The target is a DNA mismatch repair protein from Microbacterium; the chain used here may be a single domain of it.

Target sequence: MTMTMTEQTAAALGDALRPVAVRRGLWRVVDAAGRIVGHLEARDDETGCRFIARRFHAASGRLRTIGEFWSAREAAECLRWSR

Starting binder, a 67-residue minibinder: MSKKDKILNTVLDLMEGVDPPSKPKSARKAGMRYVLDVLKKAVEKEGLEDDPEIQDEIRQIEEFLNQ

Backbone model:
């Protein structure tokens, strides 16, 4: 049985965070309070699938990449704990 | 896709277009003010002013603009 990328991302986020599809390979991640925690982007290339975690940083006015990971789980945990 | 999700997805797309690495803060403020205007107009049109995701997005943008 093969999970879709959306199903893999949802499984990695668990109950605490919820993905909302923006487009193929890009999700807005929200918490239980409805706050936007950040965004996950999946990029496929010849070396594998990477998950890029980004967050809007209000002090600089930039969408900052806060980490790149080989699993959706690590990227989700980065978004969860790096606030 | 809900109206809220369409609005927030549009805002993200606009933010990516405003945030090239080389732009000075004043140019980023001008671009982000445009993004905020788009967001507020769409939110008002759809009656979503009290939505927690919407309010959080507005708050973060305004925090930058007020610096």
């Amino acid at each position: 049985m093969t999970m879709t990328m959306t199903e893999q991302t949802a499984a990695a986020l668990g109950d605490a965070l919820r993905p909302v599809a923006v487009r193929r390979g890009l999700w807005r991640v929200v918490d239980a309070a409805g706050r936007i925690v950040g965004h996950l982007e999946a990029r496929d290339d010849e070396t594998g699938c990477r998950f890029i975690a980004r967050r809007f940083h209000a002090a600089s006015g930039r969408l900052r990449t806060i980490g790149e990971f080989w699993s959706a789980r690590e990227a989700a945990e980065c978004l969860r704990w790096s606030r | 896709m809900s109206k809220k999700d369409k609005i927030l997805n549009t805002v993200l797309d606009l933010m990516e277009g405003v945030d090239p690495p080389s732009k000075p803060k004043s140019a980023r403020k001008a671009g982000m003010r445009y993004v905020l205007d788009v967001l507020k107009k769409a939110v008002e049109k759809e009656g979503l002013e009290d939505d927690p995701e919407i309010q959080d997005e507005i708050r973060q943008i305004e925090e930058f603009l007020n610096q």

Nothing here is measured: the structures are computed, and each reported effect rests on how a structure prediction model scores the interface.

The first change is D5N, on helix 1 of the binder. Asp5 touches the target's Val20 and forms a salt bridge with the target's Arg28. D5N vs. the incumbent, here the starting design: predicted stronger. Asn5 keeps a hydrogen bond to Arg28 but loses Val20, and the binder's Leu12 lets go of Val22. The contacts don't explain the gain; they show only that a neutral polar side chain can still serve Arg28. D5N is carried forward.

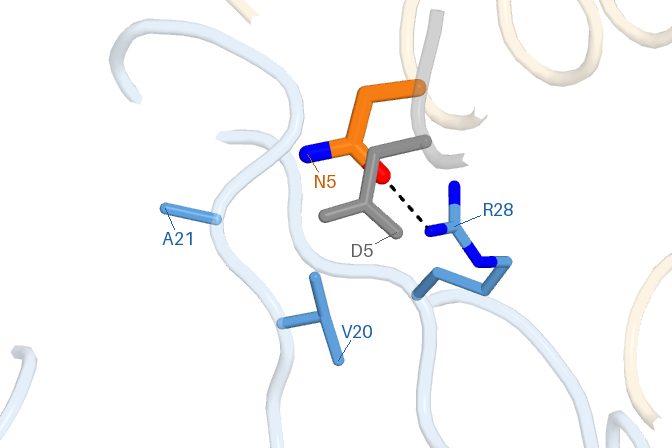
D5N close-up, with the old side chain in gray, the new one in orange and the target's Val20, Ala21 and Arg28 in blue. These views use one predicted model apiece and draw its polar contacts as dashes; the text follows the consensus of the predictions, so the two can differ.

Let's talk about P20V. Pro20 sits in the loop after helix 1, where its backbone hydrogen-bonds to the target's Arg62. The change is predicted to help binding to the target. Val20 has only a marginal contact with Arg62, and two hydrogen bonds disappear elsewhere: one from the backbone of Pro21 to Arg62, one from the side chain of Gln67 to the backbone of Ala58. The binder's Arg59 also comes near the target's Arg35, a pairing of like charges. None of this accounts for the improvement, so the reason stays open. P20V joins D5N in the incumbent.

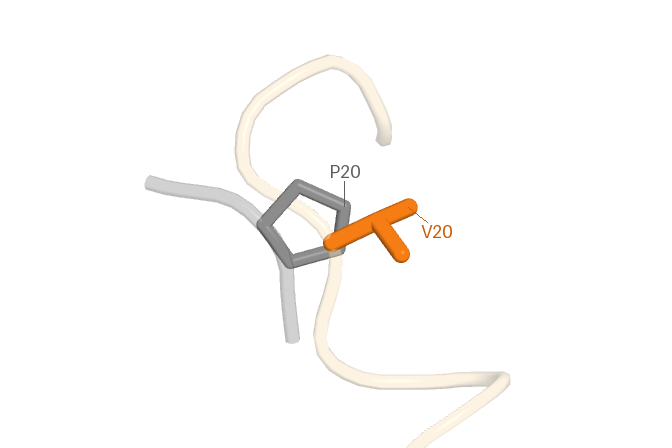
P20V close-up; no target residue is close enough to be drawn.

L8Y comes next, on helix 1, where Leu8 lies against the target's Arg28. Against the target, the L8Y form is predicted to perform worse than the incumbent. Tyr8 reaches more of the surface, touching Val22, Arg28 and Ile36, while Asn5 gains Val22 and Leu12 gains Leu26. In exchange, the binder's Lys4 ends up near Arg28, like charge to like, and Glu57 loses Ile36. The larger aromatic side chain probably unsettles its neighbors more than its own contacts repay. The incumbent keeps Leu8.

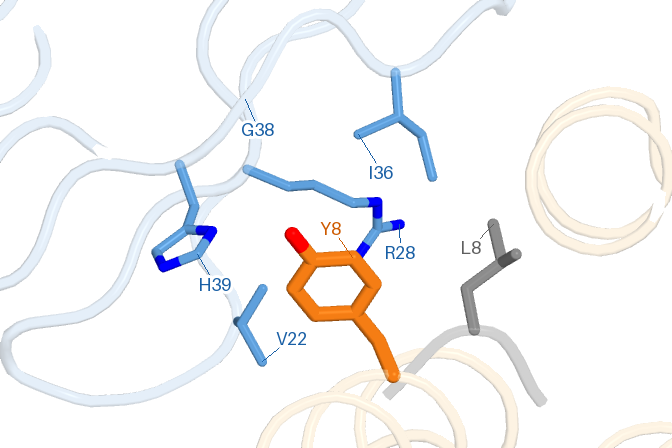
L8Y close-up, with the target's Val22, Arg28, Ile36, Gly38 and His39.

The next design returns to position 5 with N5L, replacing the Asn5 that hydrogen-bonds to the target's Arg28. N5L on the binder: predicted binding far down vs. the incumbent. Leu5 settles on Val20 and Ile36. Nearby, the backbone of Leu8 now hydrogen-bonds to Arg28, Asn9 reaches the backbone of Ala21, and Leu12 touches Arg28. On helix 3, Glu53 loses its salt bridges with the target's Arg18 and Arg28 and its contact with Val30. A likely factor is that leucine has no polar group to offer Arg28. Asn5 stays.

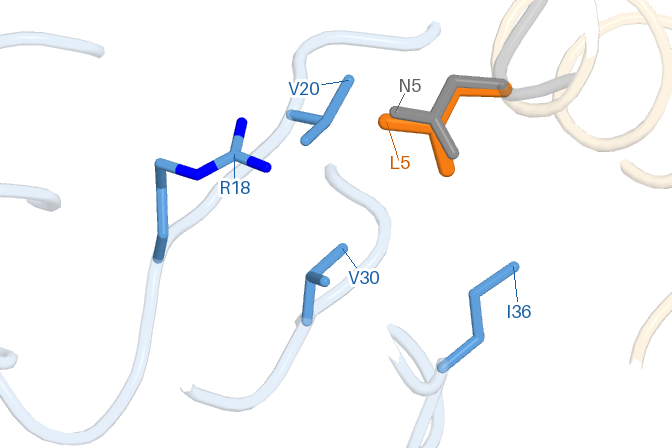
N5L close-up, the old binder laid onto the new pose, with the target's Arg18, Val20, Val30 and Ile36.

P52F is at the start of helix 3, where Pro52 rests on the target's Gly34. Note re P52F: predicted to weaken affinity for the target. Phe52 makes only slight contact with Ala33 and Gly34, and no other contact changes. The likely reason is that a big aromatic side chain finds little here to lie against. The incumbent keeps Pro52.

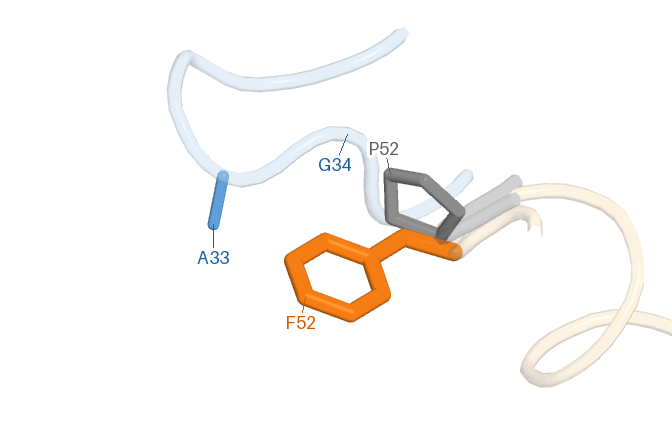
P52F close-up, with the target's Ala33 and Gly34.

The next change, E16Q, neutralizes a charge on helix 1. Glu16 forms a salt bridge with the target's Arg54 and touches Leu63. E16Q vs. the incumbent: predicted weaker. Gln16 still touches Leu63, and Leu12 gains Leu26, but the salt bridge is gone. Glutamine is nearly the same size as glutamate, so the missing negative charge is the probable cause. Glu16 stays.

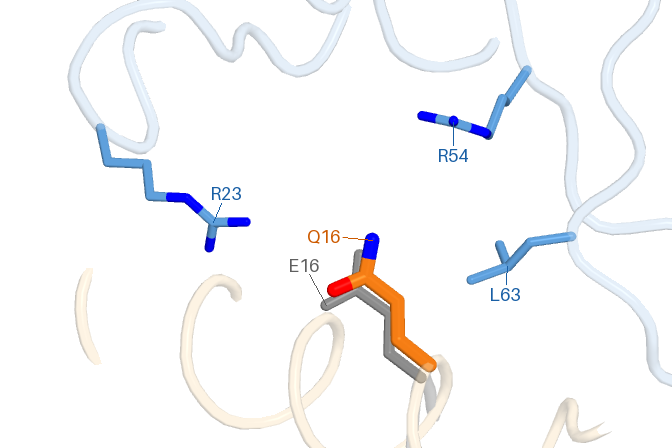
E16Q close-up, with the target's Arg23, Arg54 and Leu63.

Let's talk about F64V. Phe64 is near the end of helix 3 and lies over the target's Ala58, Ser60 and Gly61. The change is predicted to hurt binding to the target badly. The model can't place this variant with confidence, so there are no new contacts to read. Valine is much smaller and has no ring, which probably leaves this patch poorly covered. Phe64 stays.

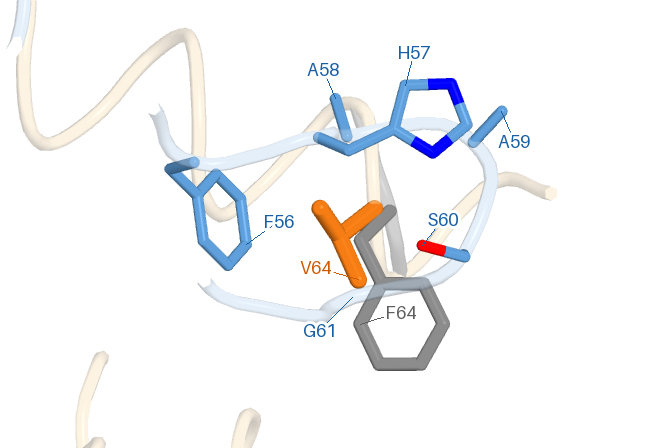
F64V close-up, the variant laid onto the earlier design's pose, with the target's Phe56, His57, Ala58, Ala59, Ser60 and Gly61.

D19R reverses a charge in the loop after helix 1. Asp19 touches the target's Arg62, forms a salt bridge with it, and hydrogen-bonds through its side chain to the backbone of Leu63. Against the target, the D19R form is predicted to perform much worse than the incumbent. Its pose is too uncertain to list contacts. The simplest inference is charge: arginine can't make a salt bridge with Arg62 and would tend to repel it. Asp19 stays.

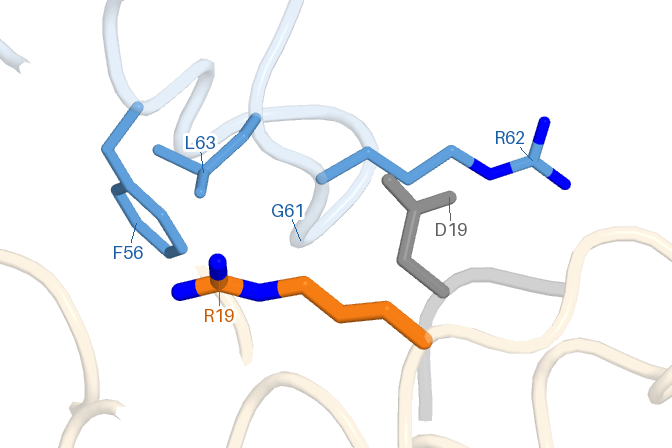
D19R close-up, with the target's Phe56, Gly61, Arg62 and Leu63.

Position 5 comes up again with N5P, which again replaces the Asn5 that hydrogen-bonds to the target's Arg28. N5P on the binder: predicted binding far down vs. the incumbent. No trustworthy pose comes out, so the contacts say nothing directly. Like leucine, proline has no polar side chain for Arg28, which may be part of the cost. Asn5 stays.

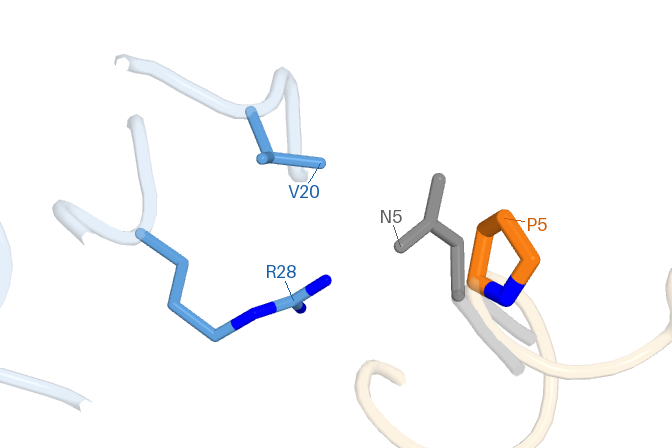
N5P close-up, the variant laid onto the earlier design's pose, with the target's Val20 and Arg28.

L12S is in the middle of helix 1, where Leu12 lies against the target's His39 and Leu63. Note re L12S: predicted to weaken affinity for the target severely. Ser12 touches Val22 and hydrogen-bonds to His39, but no longer reaches Leu63. Around it, Asn9 hydrogen-bonds to the backbone of Ala21, Asp19 touches Leu63, and Glu16 comes close to the target's Glu41, another negative charge. The new polar contacts don't make up for the loss, probably because serine is too small and polar for a spot that leucine fills. Leu12 stays.

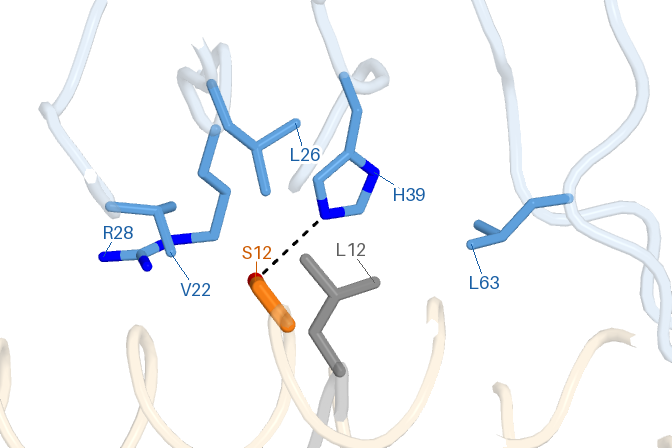
L12S close-up, with the target's Val22, Leu26, Arg28, His39 and Leu63.

The next change is R28S, on helix 2. The binder's Arg28 hydrogen-bonds through its side chain to the backbone of the target's Ser60 and lies along the target's Arg62, despite the like charges. R28S vs. the incumbent: predicted much weaker. The pose is unreliable, so no replacement contacts can be named. Serine is far shorter than arginine and probably can't span the same distance. The binder's Arg28 stays.

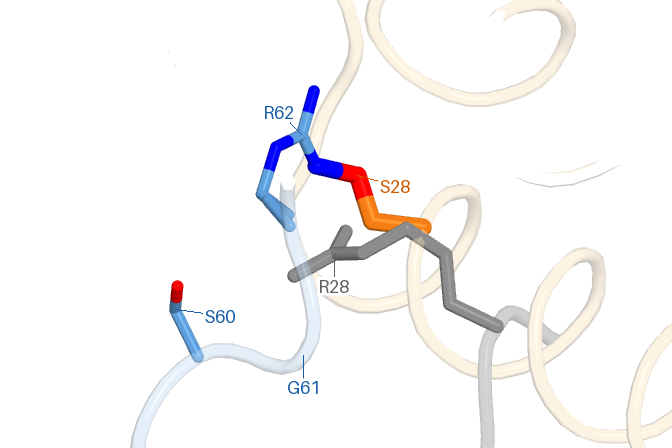
R28S close-up, with the target's Ser60, Gly61 and Arg62.

Let's talk about E53V. Glu53, on helix 3, forms salt bridges with the target's Arg18 and Arg28 and touches Val30 and Gly34. The change is predicted to help binding to the target. Val53 gives up all of those contacts and touches Ile36 instead. Leu8 also gains Ile36, Leu12 gains Leu26, and Asn9 hydrogen-bonds to the backbone of Ala21. There are losses too: Glu16 drops its salt bridge with Arg54, and Asp56 loses both its contact with Arg35 and its hydrogen bond to the backbone of Ile36. A plausible reading is that an apolar side chain suits the ground near Ile36 better than a charged one. E53V is carried forward, alongside D5N and P20V.

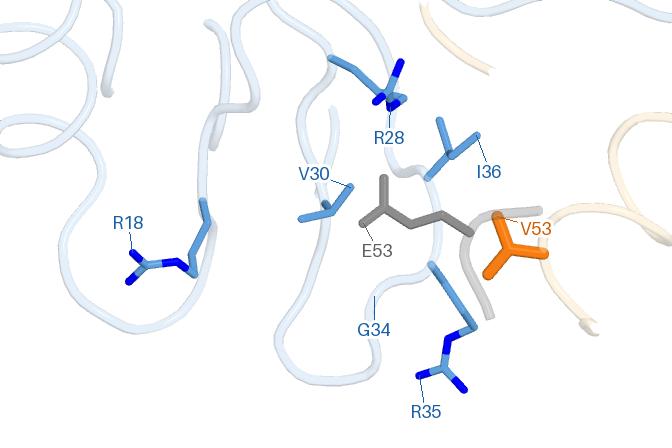
E53V close-up, with the target's Arg18, Arg28, Val30, Gly34, Arg35 and Ile36.

I61T is also on helix 3, where Ile61 just grazes the target's Phe56. Against the target, the I61T form is predicted to perform much worse than the incumbent. The model has no firm pose for it. So slight a contact doesn't explain so large a drop; Ile61 may matter more to the binder's own packing, where a more polar threonine would fit less well. Ile61 stays.

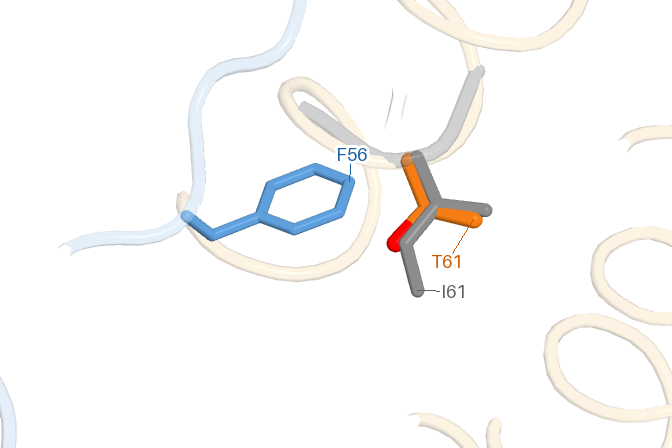
I61T close-up, the variant laid onto the earlier design's pose, with the target's Phe56.

F64I goes back to Phe64, which in the current incumbent covers the target's Ser60 and Gly61. F64I on the binder: predicted binding far down vs. the incumbent. Again the pose is too doubtful to read. Isoleucine is apolar, and larger than the valine tried earlier, so greasiness alone doesn't seem to be enough here. Phe64 stays.

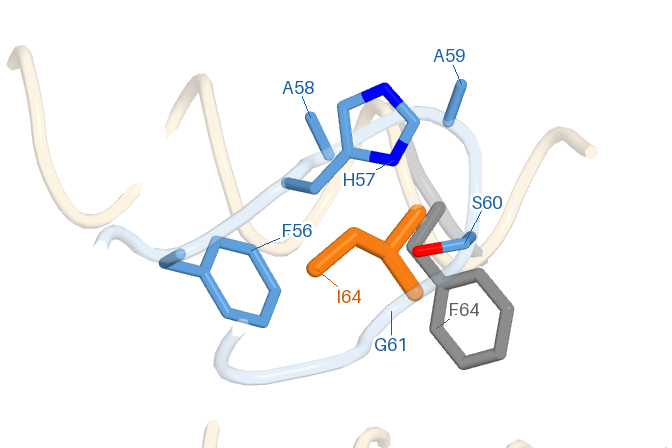
F64I close-up, the variant laid onto the earlier design's pose, with the target's Phe56, His57, Ala58, Ala59, Ser60 and Gly61.

F64L puts leucine at the same position, replacing the same contacts with Ser60 and Gly61. Note re F64L: predicted to weaken affinity for the target severely. This variant has no dependable pose either. What valine, isoleucine and leucine all lack is the aromatic ring, which is probably what the position needs. Phe64 stays.

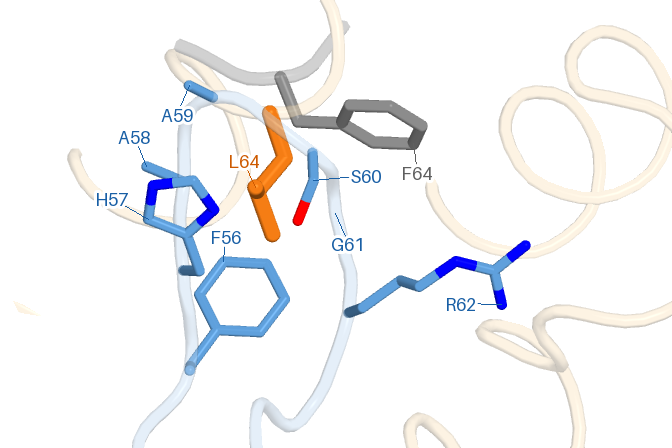
F64L close-up, the variant laid onto the earlier design's pose, with the target's Phe56, His57, Ala58, Ala59, Ser60, Gly61 and Arg62.

M15N is on helix 1, where Met15 lies against the target's Phe56 and Leu63. M15N vs. the incumbent: predicted much weaker. Asn15 has only faint contact with Phe56, Gly61 and Leu63. Asn9 also loses its hydrogen bond to the backbone of Ala21, and Glu16 loses Leu63. Asparagine is shorter and polar, a poor match for two apolar target side chains. Met15 stays.

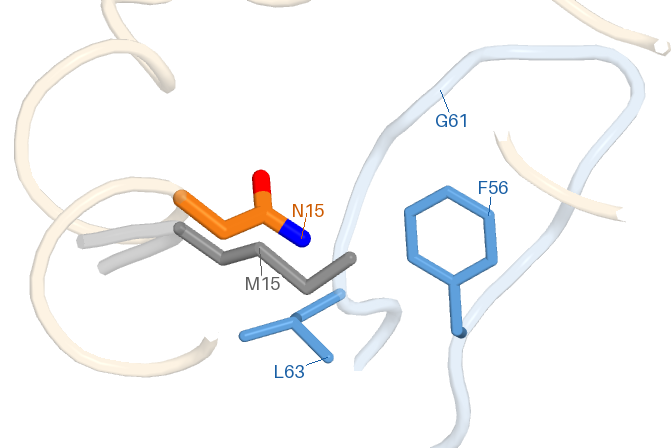
M15N close-up, with the target's Phe56, Gly61 and Leu63.

Let's talk about R28E, which replaces the same binder Arg28, with its hydrogen bond to the backbone of Ser60 and its contact with the target's Arg62. The change is predicted to hurt binding to the target badly. No reliable pose is available. A negative charge might be expected to please Arg62, yet it doesn't rescue the design. As with serine, the likelier problem is losing what arginine does at Ser60. The binder's Arg28 stays.

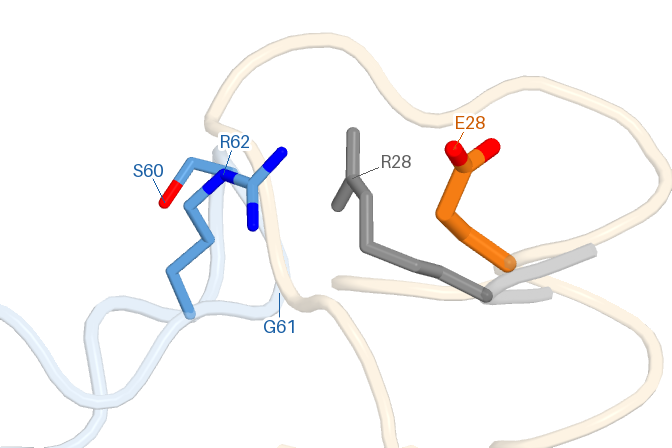
R28E close-up, the variant laid onto the earlier design's pose, with the target's Ser60, Gly61 and Arg62.

The best design overall is the incumbent carrying D5N, P20V and E53V, predicted to bind far better than the starting design.

Final binder: MSKKNKILNTVLDLMEGVDVPSKPKSARKAGMRYVLDVLKKAVEKEGLEDDPVIQDEIRQIEEFLNQ

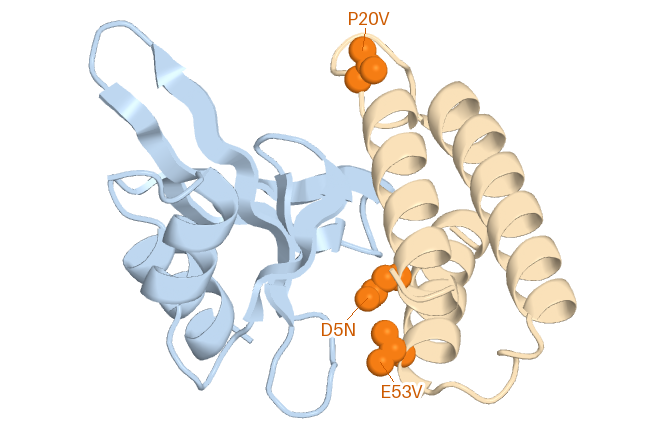
The whole final complex, target in pale blue and binder in pale orange, with the side chains that differ from the start as orange spheres.

Taken together, the predictions favor a binder whose helix 1 offers an apolar face to the target's Val22, Leu26, Ile36, Phe56 and Leu63. Leu8, Leu12 and Met15 supply it. Small or polar replacements at 12 and 15 cost a great deal, and a bulky tyrosine at 8 costs something too.

Around that face, the target's arginines want suitable partners. Position 5 favors a neutral polar side chain near Arg28: asparagine is predicted to beat aspartate, and leucine and proline do far worse. Position 16 favors glutamate over glutamine; its arginine partner varies between models, and in the final one it is Arg23. Position 19 favors aspartate beside Arg62, and arginine there is best avoided. Position 28 of the binder favors arginine, since neither serine nor glutamate can stand in for it.

On helix 3, position 64 calls for phenylalanine, as all three aliphatic replacements fail badly in the model. Position 53 prefers valine to glutamate, so a salt bridge isn't always worth keeping. Position 52 is no place for a large aromatic, and Ile61 is best left alone despite its slight contact with the target. In the loop, valine is predicted to beat proline at position 20, for reasons the contacts don't reveal.